# Mutating an antibody Fv against ZapA

The target is cell division protein ZapA from Gammaproteobacteria.

Target sequence (residues cited without a prefix): MEAITVQILGREYKLRCRPEEQSRLVAAAHRLDAEMRAVRAAGMTSSSDRIAIVAALNLIYELMQLQAQHLELQSRISQRIAKLNALVDEALTQRSSS

Starting Fv (H: for heavy and L: for light, each chain numbered sequentially): VH: EVQLQQSGAELVKPGASVKLSCKASGYDITRLIIYWVKQRPGQGPEWIGEISGYNGKAKFNEKFKSKATLTVDKSSSTAYIQLSSLTSEDSAVYYCSSDDPKKIVFTGFAYWGQGTTLTVSS VL: DVVMTQTPKFLLVSAGDRVTITCKASQSVDSAVAWYQQKPGQSPKLLIYYASSRHTGVPDRFTGSGYGTDFTFTISAVQAEDLAVYFCQQGFTDPLTFGGGTKLEIK

Modelled complex:
Amino acid sequence: MEAITVQILGREYKLRCRPEEQSRLVAAAHRLDAEMRAVRAAGMTSSSDRIAIVAALNLIYELMQLQAQHLELQSRISQRIAKLNALVDEALTQRSSS
Amino acid sequence: EVQLQQSGAELVKPGASVKLSCKASGYDITRLIIYWVKQRPGQGPEWIGEISGYNGKAKFNEKFKSKATLTVDKSSSTAYIQLSSLTSEDSAVYYCSSDDPKKIVFTGFAYWGQGTTLTVSS
Amino acid sequence: DVVMTQTPKFLLVSAGDRVTITCKASQSVDSAVAWYQQKPGQSPKLLIYYASSRHTGVPDRFTGSGYGTDFTFTISAVQAEDLAVYFCQQGFTDPLTFGGGTKLEIK
């Protein structure tokens, strides 16, 4: 574990992270900071707790949409593989029968 | 889920060395950090150090730097601690532990082995 | 090294009592404090991390609070199965350090 400092809404946080995950943590902190700044700029609330909650909800909503897209893509890939396997099996059966 | 299984109790003489094992299962050890903790009866635990299963690099509490050597064998999913120049002060229960690998930041020692009792008798 | 001074060292209480245990850090550790339960003959179990977050499966009667140097762990209504040693641990700076422990016994 390594100590790393990130900034979110102008405040520093010292966090312990696996060395191989440091760039991901920095990227996540930058993304969270950007979302929280956008929520603050929208003027819905000045409370940092509420800004953080709204930012988290926005990011979770985006995650849910990406998860739905991922499941759809997996289903399409599986259907294409099954179709290709059926075509190969049909071709092999015809060659064996002739 | 991470499960840590430690080697059995050891009875050793002063001046000897001993090697204790911690086998990880239920999770890929290359994604874990294995921590080692010493606990003497009636006392709080002491952090000895840690080793990354990802790259094999170890980090130590300065108090234990000359006492302990940490290694990991990825092929057997086993971490090891070797304790050298043993004295009666080294008699303790030794735990291996790991933090939650699903969290990007350290959130404490979430998983613990059952402990290995080391007795150094004159 | 950050010294975690844990008090009290021993508590004898009745079932249903409220228990409060404190840890003082010798320097600020922000909120990077965890609390563990160790029942007789068992390994420690993580109860609380980051001062106030309950680990998965930990009952609501276990709570934590604090920031900086002063940390509090509370059991709101002690049950017989809570007989254990409890200790705090700071995770802010190396070396990671533990409190000396609090032995909780129940009449």

All structures and effects on binding here are predictions, drawn from how a model rates each interface, and none is measured.

## Design 1: H:I104→H

H:I104, in CDR-H3, rests against R24 and L25 on a target helix. With histidine in its place, the modelled interaction gets weaker, and the parent sequence stays.

The histidine hydrogen-bonds to E21 but gives up the packing on R24 and L25. Elsewhere, H:E50 gains a salt bridge with R16 and H:I33 loses R18. The new polar contacts apparently do not repay the lost nonpolar ones.

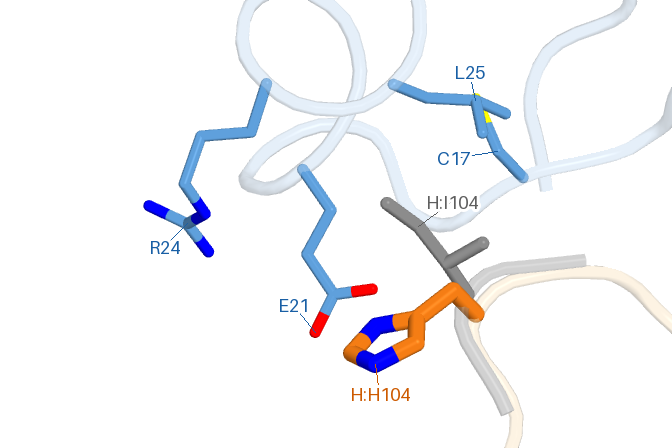
H:I104→H near C17, E21, R24 and L25, with the old side chain gray, the new one orange and target residues blue. Throughout, dashed lines are the polar contacts of just the one model drawn; the text counts only contacts that most of the models share.

## Design 2: H:T30→N and H:K103→G

H:T30 in CDR-H1 has no consistent contact with the target, while H:K103 in CDR-H3 makes a backbone hydrogen bond to R18. The calculation disfavors the pair, so neither is kept.

H:N30 also stays clear of the target, and H:G103 only grazes R18. Glycine may loosen the loop that positions the hydrogen bond, though the two mutations cannot be judged separately.

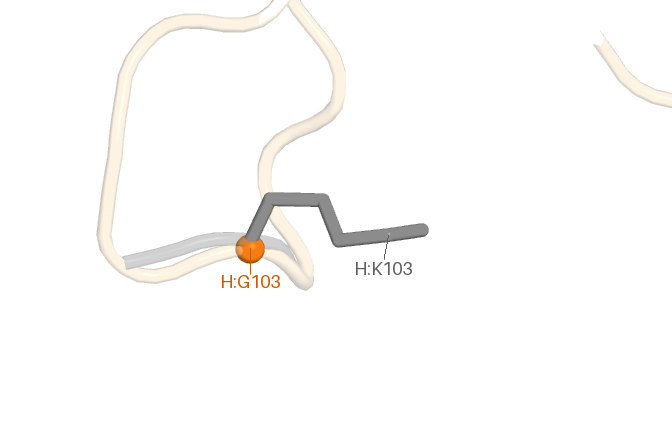
H:K103→G, with no target residue near enough to draw.

## Design 3: H:E50→D and L:Y50→D

H:E50 in CDR-H2 hydrogen-bonds to the backbone of M1, and L:Y50 in CDR-L2 brushes L15. The double mutant has a weaker modelled interaction and is dropped.

Neither aspartate keeps a lasting target contact. H:D50 is one methylene shorter than glutamate and probably cannot reach M1, while L:D50 offers a charge that is of little use to a leucine. Either change could be responsible.

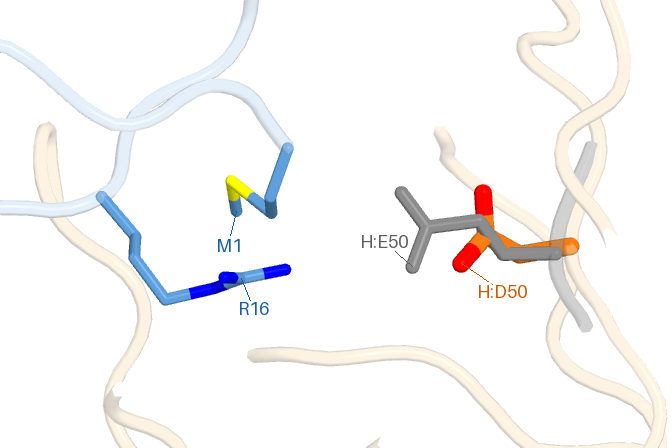
H:E50→D beside M1 and R16.

## Design 4: H:I33→V and H:I104→L

H:I33 in CDR-H1 packs against M1 and R18, and H:I104 against R24 and L25. This combination is favored by the calculation and becomes the parent sequence.

H:L104 retains R24 and L25 and adds E21, while the smaller H:V33 touches R18. New packing also appears between H:S52 and P19, and from H:D99 to M1 and R18. Leucine branches farther from the backbone than isoleucine, which may suit the helix surface, and valine may let its neighbors settle closer. The credit belongs to the pair.

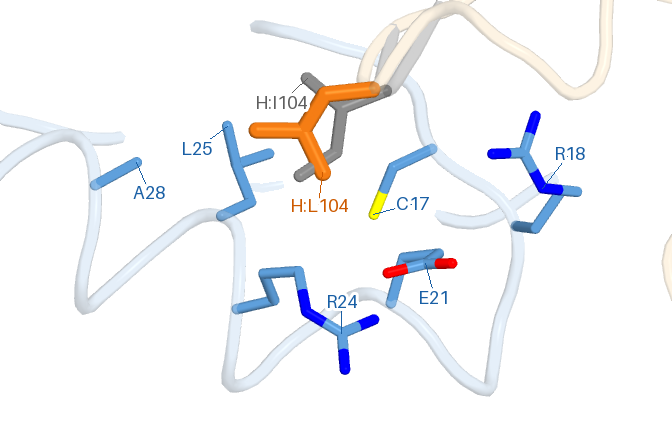
H:I104→L among C17, R18, E21, R24, L25 and A28.

## Design 5: L:F92→Y

L:F92 in CDR-L3 lies against K14 on a target strand. Adding a hydroxyl leaves the modelled interaction essentially unchanged, and phenylalanine stays.

Tyrosine keeps the packing and shows a backbone hydrogen bond to K14, which brings no evident benefit.

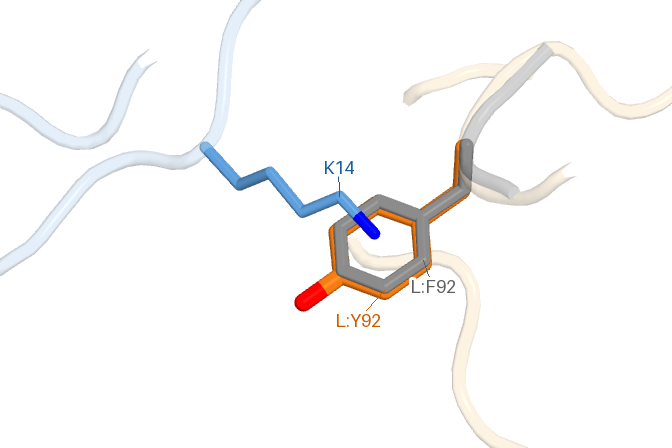
L:F92→Y next to K14.

## Design 6: H:R31→F

H:R31 in CDR-H1 makes only glancing contact with R18 and E20. Phenylalanine here is disfavored by the calculation, and the parent sequence stands.

The ring skims R18 and no longer meets E20. The packing of H:S52 on P19 and of H:D99 on R18 also disappears. Arginine's charge may complement the acidic E20 and E21, helping to seat the nearby loops despite little direct contact.

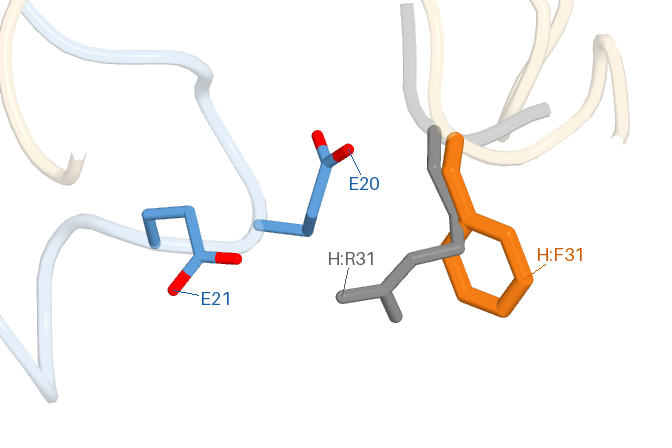
H:R31→F near E20 and E21.

## Design 7: H:K103→D and H:V105→A

In CDR-H3, H:K103 has its backbone hydrogen bond to R18, and H:V105 sits against L15 and L25. The calculation strongly disfavors these mutations, and both are discarded.

The model cannot place the variant reliably on the target, so no new contacts can be read. Alanine would cover less of the two leucines, and aspartate reverses a charge in a loop that approaches acidic residues. Both are plausible causes.

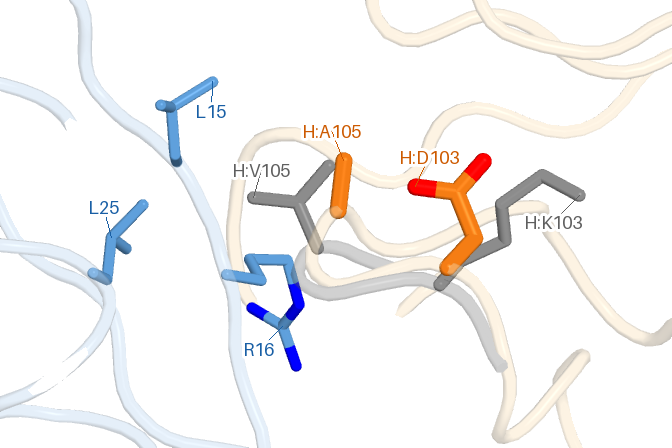
H:V105→A and H:K103→D overlaid on the parent sequence's pose, with L15, R16 and L25.

## Design 8: H:Y54→F and H:L104→Y

H:Y54 in CDR-H2 leans on E20, and H:L104 contacts E21, R24 and L25. The modelled interaction gets much weaker, leaving the parent sequence in place.

H:F54 still meets E20, but H:Y104 retains only R24. H:V105 picks up R16, while H:S52 and H:D99 lose their packing on P19 and R18, respectively. A bulky ring fitting poorly against the helix is the likelier explanation, though the missing hydroxyl at H:54 could contribute.

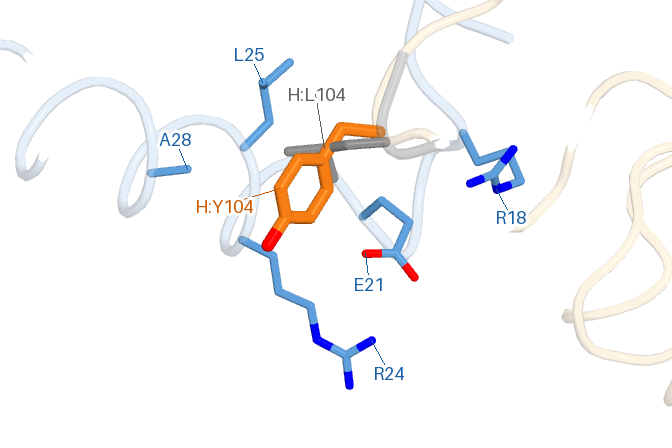
H:L104→Y with R18, E21, R24, L25 and A28.

## Design 9: H:L104→N

This mutation replaces the leucine lying across E21, R24 and L25 with a polar residue of similar size. It is heavily disfavored by the calculation, and leucine remains.

No dependable binding pose emerges. Since nothing else changes, the result isolates H:104 and suggests that the helix needs a nonpolar partner, with size alone being insufficient.

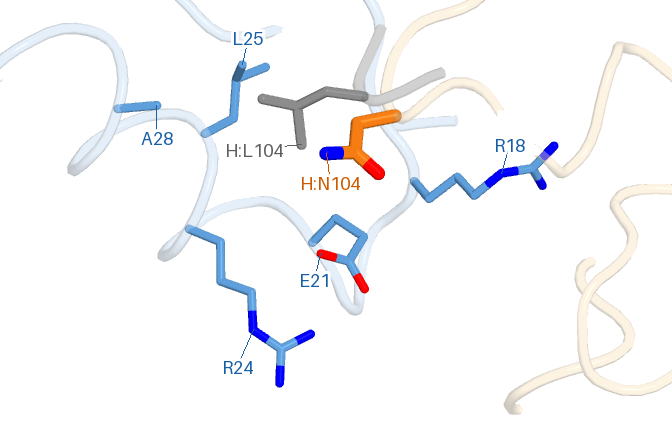
H:L104→N with R18, E21, R24, L25 and A28.

## Design 10: H:R31→Q and H:Y54→R

H:R31 lightly touches R18 and E20, and H:Y54 packs against E20. Together the mutations weaken the modelled interaction, so they are not carried forward.

H:Q31 grazes only R18. H:R54 lies against E20 without forming a salt bridge. H:S52 loses P19, H:D99 loses its packing on R18, and H:D100 loses its backbone hydrogen bond to R18. The overlap with design 6 hints that removing H:R31 unsettles this region, although H:R54 may share the responsibility.

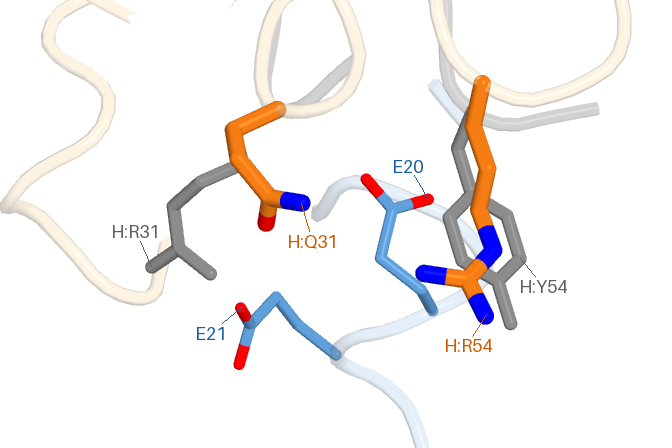
H:Y54→R and H:R31→Q near E20 and E21.

## Design 11: H:Y35→F

H:Y35 in CDR-H1 only just reaches M1. Without its hydroxyl, the modelled interaction gets stronger, and this design becomes the parent sequence.

H:F35 now packs against M1, while H:V105 loses contact with L25. A fully nonpolar ring is probably a better neighbor for methionine, since it leaves no hydroxyl needing a hydrogen-bond partner.

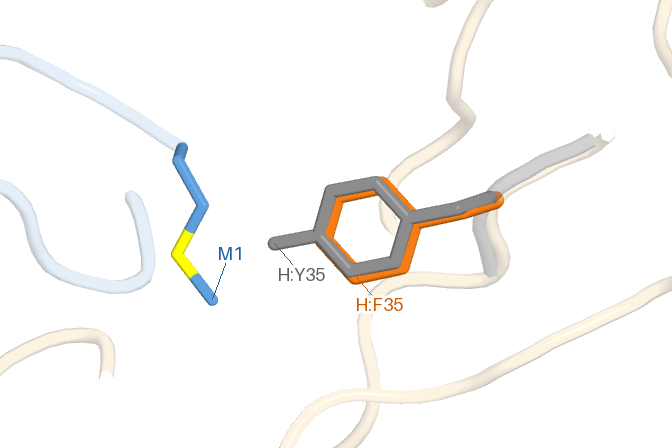
H:Y35→F beside M1.

## Design 12: L:F92→Y

In the current parent sequence, L:F92 both packs against K14 and makes a backbone hydrogen bond to it. The calculation has no real preference between tyrosine and phenylalanine, so the mutation is not adopted.

Both contacts persist. As in design 5, the hydroxyl seems to add nothing useful.

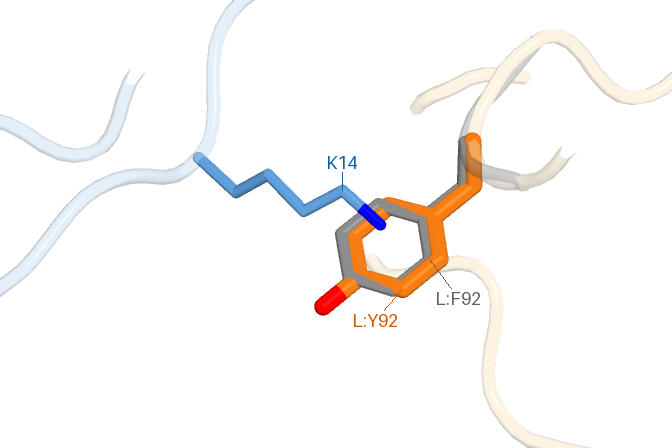
L:F92→Y against K14.

## Design 13: L:F92→S

Serine removes the ring that L:F92 lays against K14, beside their backbone hydrogen bond. The modelled interaction holds about level, and phenylalanine is retained.

L:S92 loses the packing but makes backbone hydrogen bonds to K14 and R16. The ring appears dispensable, perhaps because backbone contacts do most of the work here.

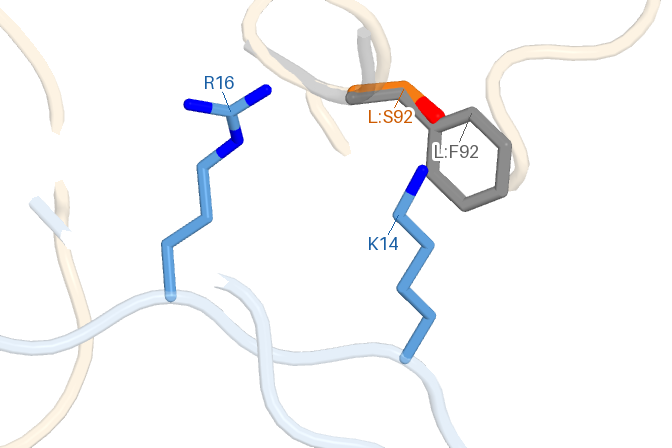
L:F92→S with K14 and R16.

## Design 14: H:F35→A and H:D100→M

H:F35 rests on M1, and H:D100 in CDR-H3 has a backbone hydrogen bond to R18. The pair is disfavored by the calculation and set aside.

H:A35 falls out of contact, H:M100 hardly reaches R18, and H:D99 stops packing on R18. New contacts from H:E50 to M1 and from L:L96 to R16 evidently do not compensate. A gap beside M1 and a looser hold on R18 could each explain the decline.

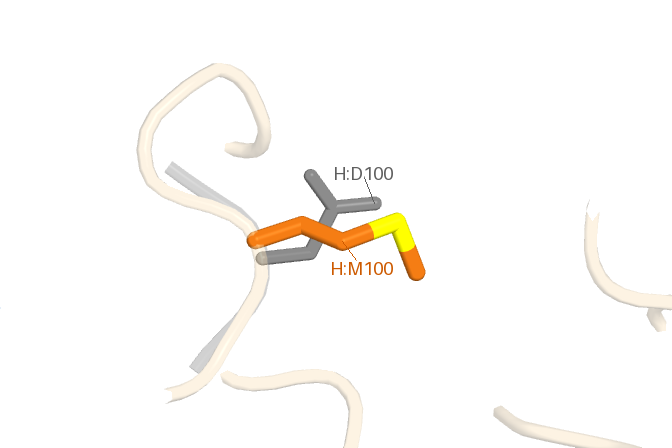
H:D100→M, with no target residue close enough to show.

## Design 15: H:F106→Y and L:G91→A

H:F106 in CDR-H3 packs against M1 and R16, and its backbone hydrogen-bonds to that of R16. L:G91 in CDR-L3 also makes a backbone hydrogen bond to R16. The modelled interaction is little changed, and the parent sequence is kept.

H:Y106 preserves the phenylalanine's contacts, whereas L:A91 only brushes R16. Both changes may be tolerated, or their effects may cancel.

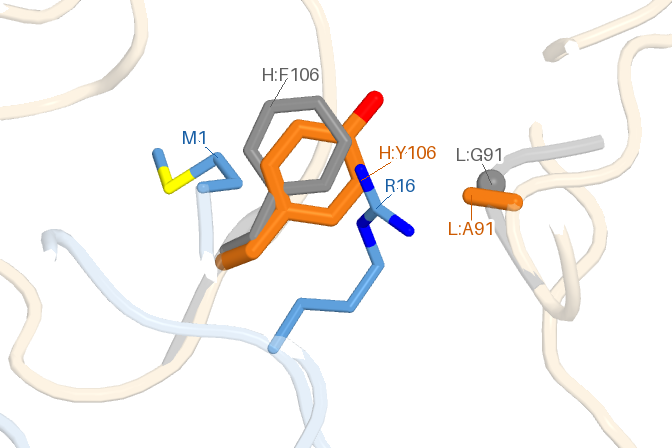
H:F106→Y and L:G91→A around M1 and R16.

## Design 16: H:F106→K

Lysine replaces the H:F106 ring that contacts M1 and R16. The modelled interaction weakens, so phenylalanine stays.

H:K106 keeps both the packing and the backbone pairing with R16, and L:F92 gains a backbone hydrogen bond to R16. However, H:S52 loses P19 and H:D99 loses its packing on R18. The local contacts do not explain the result, but a flexible positive side chain probably suits methionine and arginine less well than a ring does.

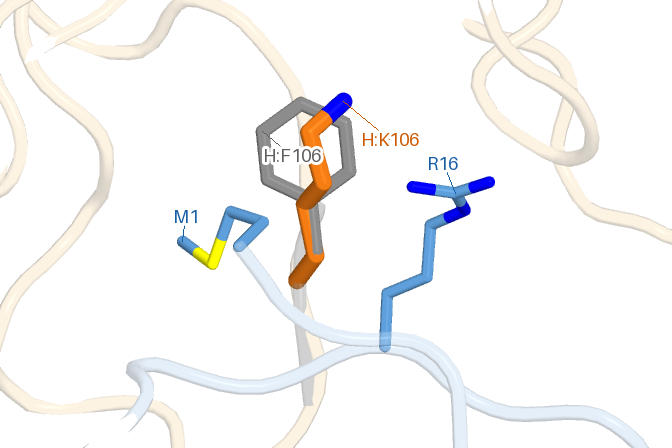
H:F106→K near M1 and R16.

## Design 17: H:Y54→R and H:L104→F

H:Y54 contacts E20, and H:L104 spans E21, R24 and L25. The calculation disfavors this combination by a wide margin, and it is discarded.

H:R54 stays on E20. H:F104 touches R24, L25 and A28 but leaves E21, and H:V105 regains L25. The packing of H:S52 on P19 and H:D99 on R18 is lost again. As in design 8, a ring at H:104 may displace the Fv, but both designs also mutate H:54, so the cause remains uncertain.

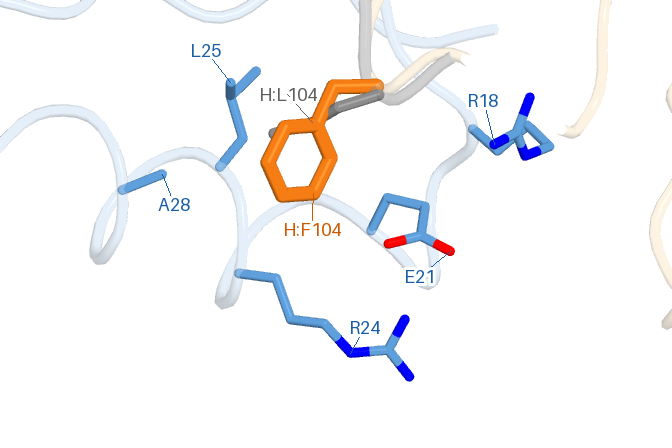
H:L104→F with R18, E21, R24, L25 and A28.

## The resulting Fv

The best overall is design 11, which carries H:I33→V, H:Y35→F and H:I104→L. Its modelled interaction is much stronger than that of the starting Fv, and its predicted interface is moderately confident.

Final sequence: VH: EVQLQQSGAELVKPGASVKLSCKASGYDITRLVIFWVKQRPGQGPEWIGEISGYNGKAKFNEKFKSKATLTVDKSSSTAYIQLSSLTSEDSAVYYCSSDDPKKLVFTGFAYWGQGTTLTVSS VL: DVVMTQTPKFLLVSAGDRVTITCKASQSVDSAVAWYQQKPGQSPKLLIYYASSRHTGVPDRFTGSGYGTDFTFTISAVQAEDLAVYFCQQGFTDPLTFGGGTKLEIK

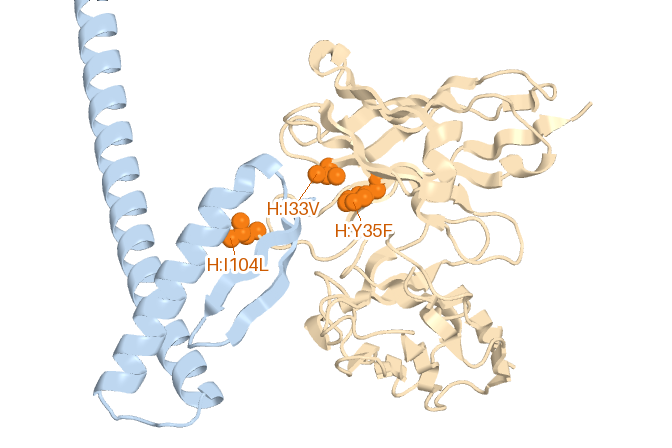
The final complex, with ZapA pale blue, the Fv pale orange and side chains that differ from the start as orange spheres.

## What the predictions favor against ZapA

On the helix bearing E21, R24 and L25, the predictions favor a medium-sized aliphatic side chain at H:104, with leucine in the best design. Histidine and asparagine are disfavored, as are the designs carrying tyrosine or phenylalanine there. Next door, H:V105 supplies a nonpolar contact with L15.

Around M1, they favor nonpolar packing from H:F35, joined in the final model by H:V33 and H:F106, with H:E50 and H:K59 hydrogen-bonding to the target backbone. An aromatic ring at H:106 fares better than lysine, and designs that shorten H:35 or H:50 lose ground.

R16 and R18 are held by acidic side chains and backbone hydrogen bonds. L:D94 forms a salt bridge with R16 and H:D99 with R18, though neither binder residue is tested by mutation. H:F106 pairs with the R16 backbone, while H:D100, H:P101 and H:K103 make backbone hydrogen bonds to R18. Designs that alter H:D100 or H:K103, always alongside another mutation, are disfavored.

Near P19 and E20, the predictions favor keeping H:R31 and preserving the contacts of H:S52 and H:Y54. L:92 is the most permissive position tested, accepting phenylalanine, tyrosine or serine. Overall, the calculation prefers small refinements of nonpolar fit and disfavors trading the helix packing for a polar contact.